# Reshaping a minibinder for Sjogrens syndrome scleroderma autoantigen 1

Target sequence, from Methanococcales: MDPIKITSEELLKGAKMLSKHCEKCGFPLFEKDGKIYCAICNKSNLEDSHKLDKNDIIDKKIDYLLEKLKNENEISRIKEIGEAIAILIKIKKELY

Starting minibinder, 87 residues: SEVMEMFEELLYMIIFLRRLGKTMPKFANEAQEIIEELVDLTNEVKDKGEVTDKMRRKASKLEAKIMRLVMKAMKAAANGESLSANN

Modelled complex:
Amino acid sequence: MDPIKITSEELLKGAKMLSKHCEKCGFPLFEKDGKIYCAICNKSNLEDSHKLDKNDIIDKKIDYLLEKLKNENEISRIKEIGEAIAILIKIKKELY
Amino acid sequence: SEVMEMFEELLYMIIFLRRLGKTMPKFANEAQEIIEELVDLTNEVKDKGEVTDKMRRKASKLEAKIMRLVMKAMKAAANGESLSANN
Repeated sequence: MDPIKITSEELLKGAKMLSKHCEKCGFPLFEKDGKIYCAICNKSNLEDSHKLDKNDIIDKKIDYLLEKLKNENEISRIKEIGEAIAILIKIKKELY
Repeated sequence: SEVMEMFEELLYMIIFLRRLGKTMPKFANEAQEIIEELVDLTNEVKDKGEVTDKMRRKASKLEAKIMRLVMKAMKAAANGESLSANN
């Protein structure tokens, strides 16, 4: 199952989202009934399905563009990189 | 549902900001501040069980904060600040 959908379903169950993130998967931790846990690792049904191929492509492109932005010095290139990041964010929002 | 779509939208923003702060530590504190506001809004939607116009406006303000942070990161890259690895 998609990590974003797993996390969103945990919210529907009434769990409180924390601003602290799981060090293993990078998603927000939850608190419910006095216990703090990662909803994705708690499900533990493996990151080895085709999840990496689908979600990783967009996420890898965002990471690549952020790394390029970090090292880019030419203003026209920086604008192109920033616009590409914005487009990828918008595409991920529309995939909901 | 509208609530589910709001959760997914807010969560995507949280994940993006965490990645930004990891990639560019100079902006990690600013990104975390916005993450905390996003987490508060997410819990507010969770507690209310519906998406109000006030919540939508707050989400829009937070999106604007994210875009301003991205612009700051672009300007820092143009000035070579992201190359400040210690030697």

The site on this autoantigen spans an early helix bearing I4 and L11, a loop region including M17 and F27, and later helices where hydrophobic L66 and I89 lie among charged D59, D63, K92 and K93. The binder meets it with three helices.

All structures and binding effects here are computed, and none has been tested experimentally. Each variant is compared with the parent sequence, the best design up to that point.

## 1. L11→T + Y12→M + I15→Q

Consider L11→T + Y12→M + I15→Q in helix 1. Predicted affinity rises, making this the parent sequence. T11 trades target M17 for F27, M12 adds target I4 and K93, and Q15 hydrogen-bonds to the target's G26 backbone, which isoleucine's side chain cannot do. Any of these could contribute.

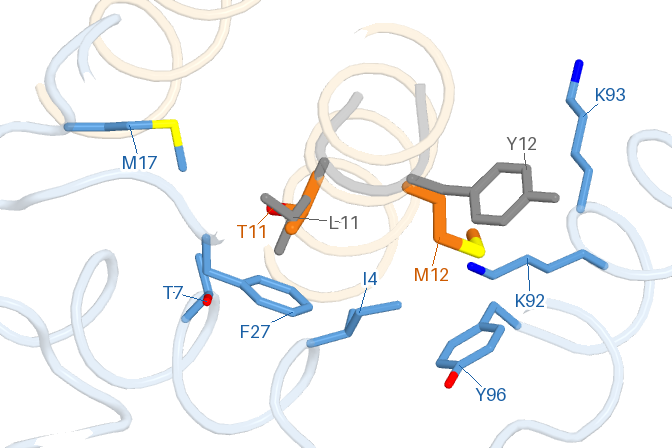
Y12→M and L11→T, with old side chains gray, new ones orange, and target residues including I4, F27 and K93 blue. Dashes in these pictures mark polar contacts in a single prediction; the discussion ignores those that don't recur across predictions.

## 2. F16→W + L20→N + A77→Y

With F16→W + L20→N + A77→Y, predicted binding deteriorates sharply, and the binder cannot be placed reliably. In the parent sequence, F16 rests against target I62, I85 and I89, L20 grazes L66, and A77 meets I78. Bulkier rings or a polar asparagine may suit these hydrophobic spots poorly.

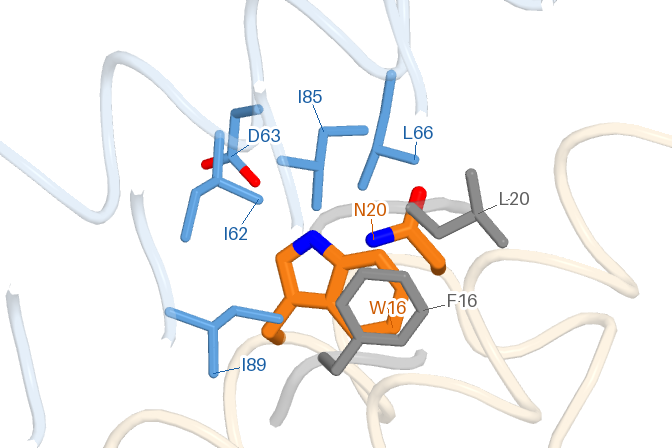
F16→W and L20→N with target I62, L66, I85 and I89.

## 3. T42→L

The T42→L variant is expected to bind less strongly than the parent sequence. This helix 2 position still touches target L11 and M17, while binder T11 loses target T7. Leucine's extra bulk may nudge the interface out of line.

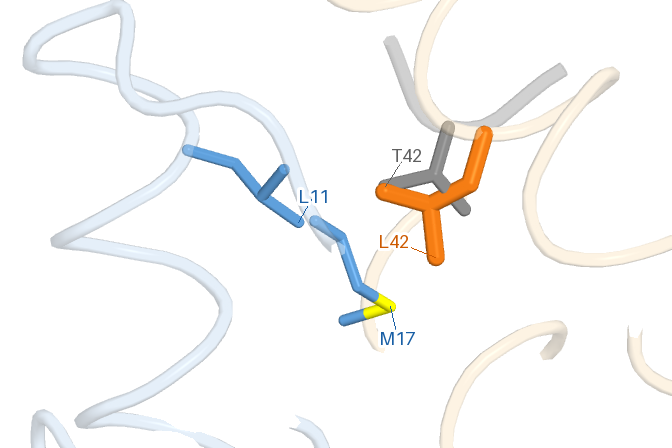
T42→L with target L11 and M17.

## 4. M4→D + N43→Q + M74→L

In the model, M4→D + N43→Q + M74→L appears to leave the binder much worse at binding, with no trustworthy bound arrangement. Previously, M4 lay against target S8 and L12, N43 hydrogen-bonded to the M17 backbone, and M74 covered G82. A charge beside leucine or an overlong amide could be responsible.

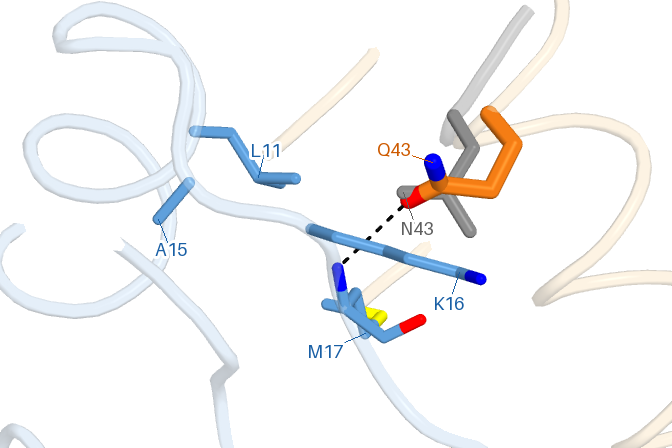
N43→Q with target A15, K16 and M17.

## 5. L20→F

Carrying L20→F, the binder forms a stronger predicted interaction, and the swap is kept. Leucine only brushes target L66 from helix 1, whereas phenylalanine settles against it. The larger ring probably fills a hydrophobic gap.

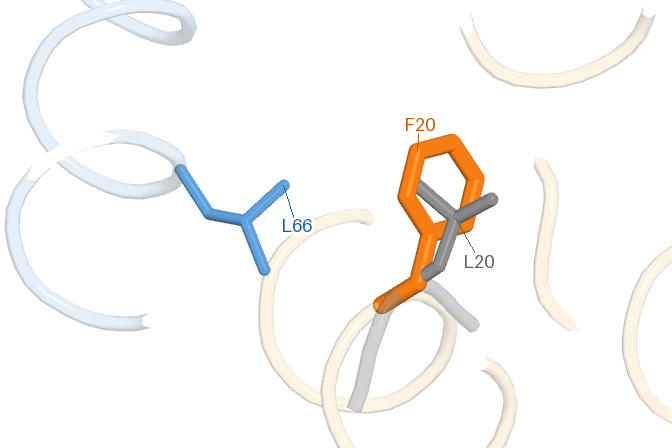
L20→F with target L66.

## 6. E9→A + F20→W + M24→F

Take E9→A + F20→W + M24→F. Computed affinity falls steeply. A9 gives up the salt bridge to target K93, and loop residue F24 keeps target L66 but loses L69 and K70, perhaps lacking methionine's flexibility. W20 still meets target L66, so its part is unclear.

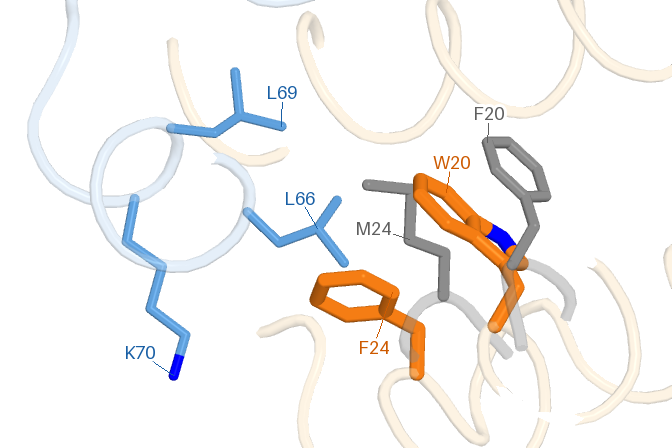
M24→F and F20→W with target L66, L69 and K70.

## 7. M12→E + Q15→G + T42→A

With M12→E + Q15→G + T42→A, modeled binding deteriorates badly. E12 pairs with target K92, but sheds I4, K93 and Y96 and approaches negatively charged D59. G15 loses target G26 and F27 and may loosen helix 1, while A42 lets go of target M17. Their effects cannot be separated here.

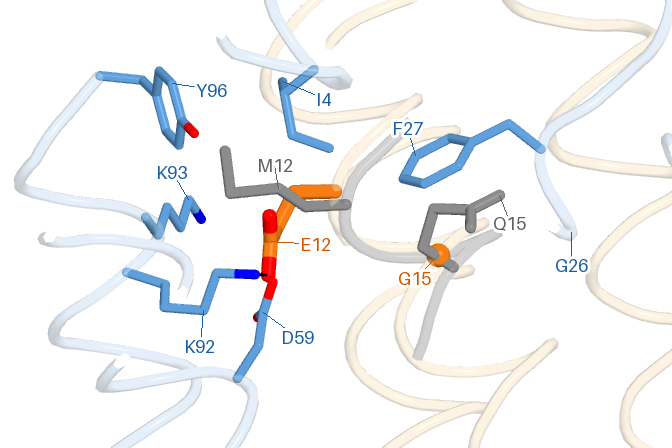
M12→E and Q15→G with target G26, F27, D59 and K92.

## 8. Q32→L + E36→A + A77→L

The Q32→L + E36→A + A77→L variant is predicted to bind far less strongly. Q32 and E36 only skimmed target S19, leaving little contact to lose. In helix 3, L77 loses alanine's contact with target I78, and binder L83 leaves target K70, possibly through crowding.

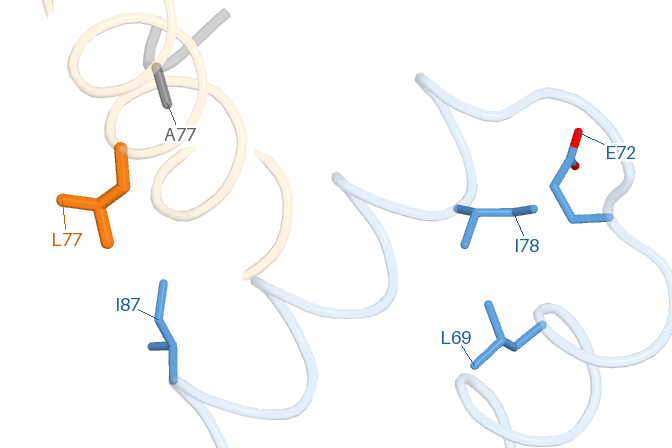
A77→L with target L69, E72 and I78.

## 9. R19→E + K46→R

R19→E + K46→R appears to leave the modeled binder far worse at binding. Reversing the charge at position 19 removes salt bridges to target D59 and D63, a plausible cause. R46 gains a hydrogen bond to the target's A15 backbone but loses L11.

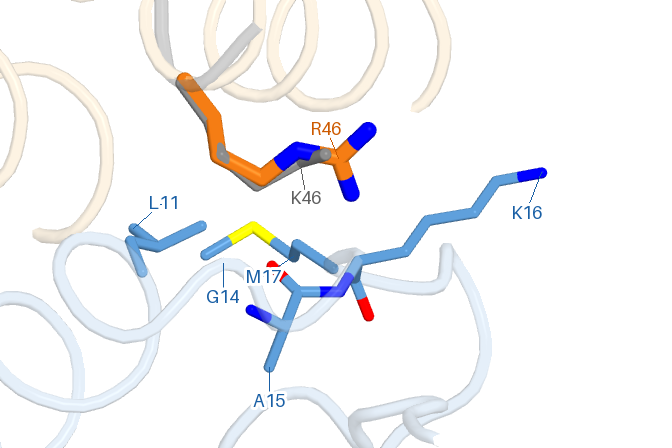
K46→R with target L11, A15 and K16, the old binder overlaid on the new pose.

## 10. E36→D

Carrying E36→D, the binder roughly matches the parent sequence in predicted strength. The shorter acid on helix 2 hydrogen-bonds to target S19, perhaps merely replacing a bond to water. The swap is not kept.

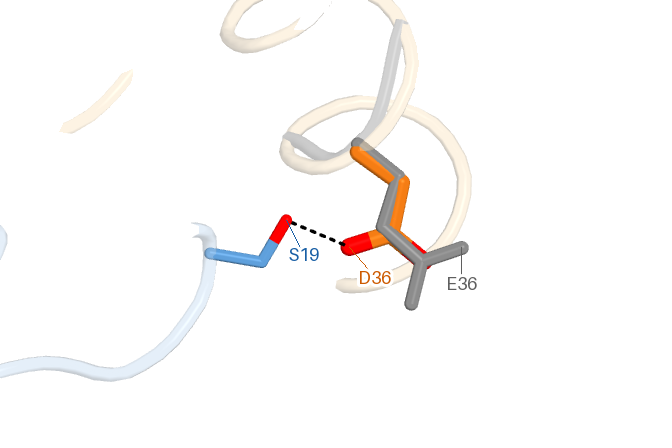
E36→D with target S19.

## 11. E5→K + T42→A

Consider E5→K + T42→A. Predicted affinity rises, and both swaps join the parent sequence. K5 just reaches target Y96, while A42 keeps target L11 and loses M17. Binder Q32 and V39 now engage target S19, so a smaller residue may let helix 2 settle, though neither swap can claim the gain alone.

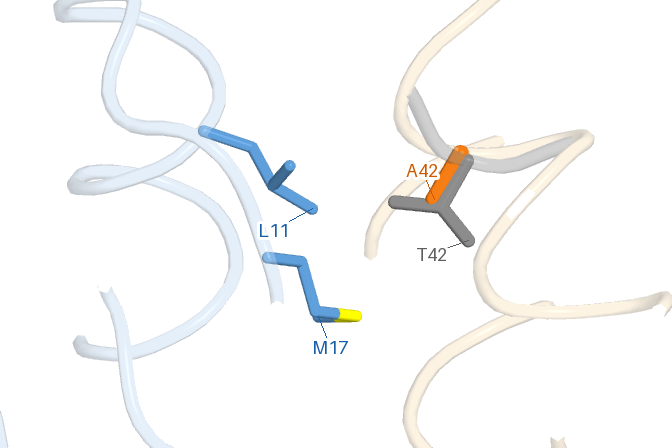
T42→A with target L11 and M17.

## 12. F7→A + Q15→A + E36→D

With F7→A + Q15→A + E36→D, computed binding weakens. A15 still touches target F27 and D36 bonds to target S19, but A7 no longer reaches target L11. Binder R18 also loses its hydrogen bonds to target H21 and G26. New contacts along helix 1 apparently fail to compensate.

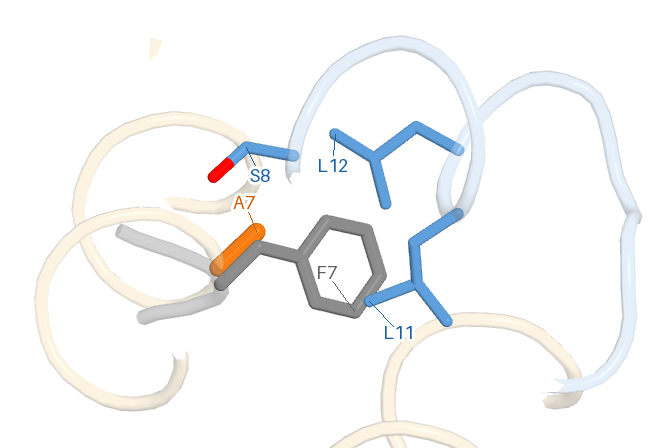
F7→A with target S8, L11 and L12.

## 13. M12→E + E36→D + K46→R

The M12→E + E36→D + K46→R variant is expected to bind much less strongly, although each new side chain makes a hydrogen bond. E12 again bridges to target K92 while sitting near D59. Repulsion, or the cost of partly burying a charge, may outweigh those bonds.

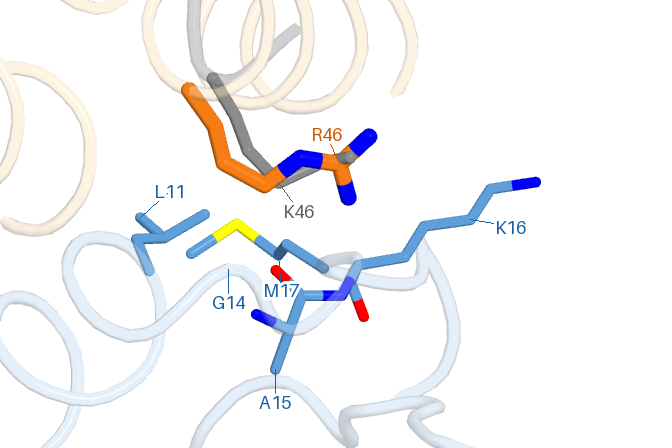
K46→R with target L11, G14, A15 and K16.

## 14. E9→W + K46→E

In the model, E9→W + K46→E appears to make binding far worse. W9 stays against target K93 but offers no opposite charge. K46 spanned target L11, G14, A15 and K16, whereas E46 touches only G14, suggesting that lysine's long chain matters.

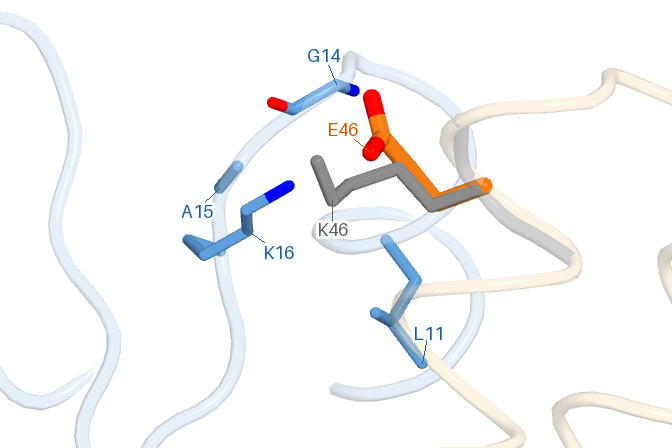
K46→E with target L11, G14, A15 and K16.

## 15. T11→I + L83→W

Carrying T11→I + L83→W, the binder has about the same predicted affinity, and neither swap is kept. I11 adds target S8, and loop residue W83 hydrogen-bonds to the target's K70 backbone. Hydrogen bonds lost by binder R18 and Q32 may offset this.

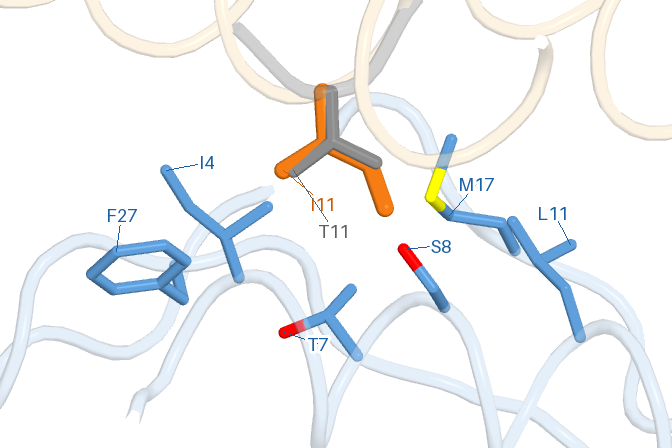
T11→I with target I4, T7, S8 and F27.

## 16. Q15→H + R19→A

Take Q15→H + R19→A. Computed affinity drops sharply. H15 retains target F27 and bonds to the G26 backbone, but A19 abandons target D59 and D63. Losing arginine's positive charge seems the likelier cause.

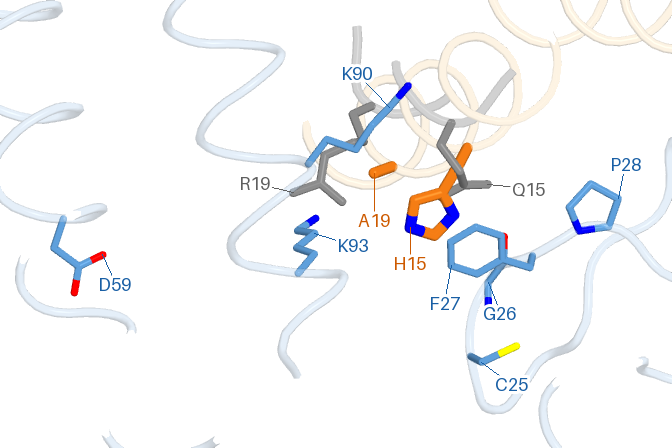
Q15→H and R19→A with target G26, F27 and D59.

## 17. A42→Y + A77→I

With A42→Y + A77→I, predicted binding deteriorates greatly. Y42 adds target M17 to L11, and I77 adds target L69 to I78, so the contacts alone do not explain the drop. Either position may have too little room.

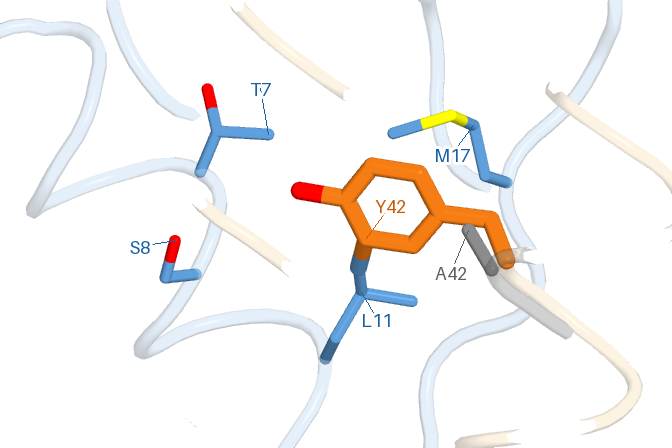
A42→Y with target L11 and M17.

## What this target wants

The best design is variant 11, which carries E5→K + L11→T + Y12→M + I15→Q + L20→F + T42→A and is predicted to bind far better than the start.

Its sequence: SEVMKMFEELTMMIQFLRRFGKTMPKFANEAQEIIEELVDLANEVKDKGEVTDKMRRKASKLEAKIMRLVMKAMKAAANGESLSANN

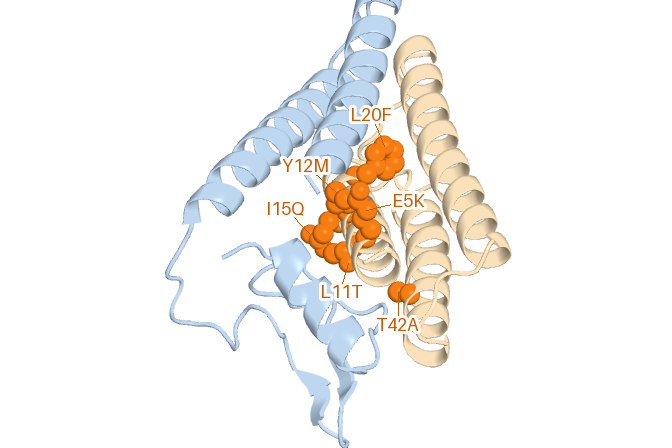
The final complex, with the target pale blue, the binder pale orange and the changed side chains as orange spheres.

The predictions favor hydrophobic coverage from helix 1: F7 on target L11 and L12, M12 between target I4 and Y96, F16 among the target's isoleucines, and F20 on target L66. Only F20 has its benefit shown by a lone swap. Among polar residues, they favor positive R19 facing target D59 and D63, and long K46 along the target's G14–K16 loop. The best design also retains R18 and N43 for hydrogen bonds to the target backbone, and flexible M24 beside target L66 and L69.

Small side chains appear preferable at binder positions 42 and 77. Bulk there, or glutamate at binder positions 12, 19 or 46, accompanies weaker predicted binding and looks best avoided, though most of that evidence comes from combined swaps. An extra hydrogen bond is not enough by itself: the models seem to reward side chains whose size and charge fit their surroundings.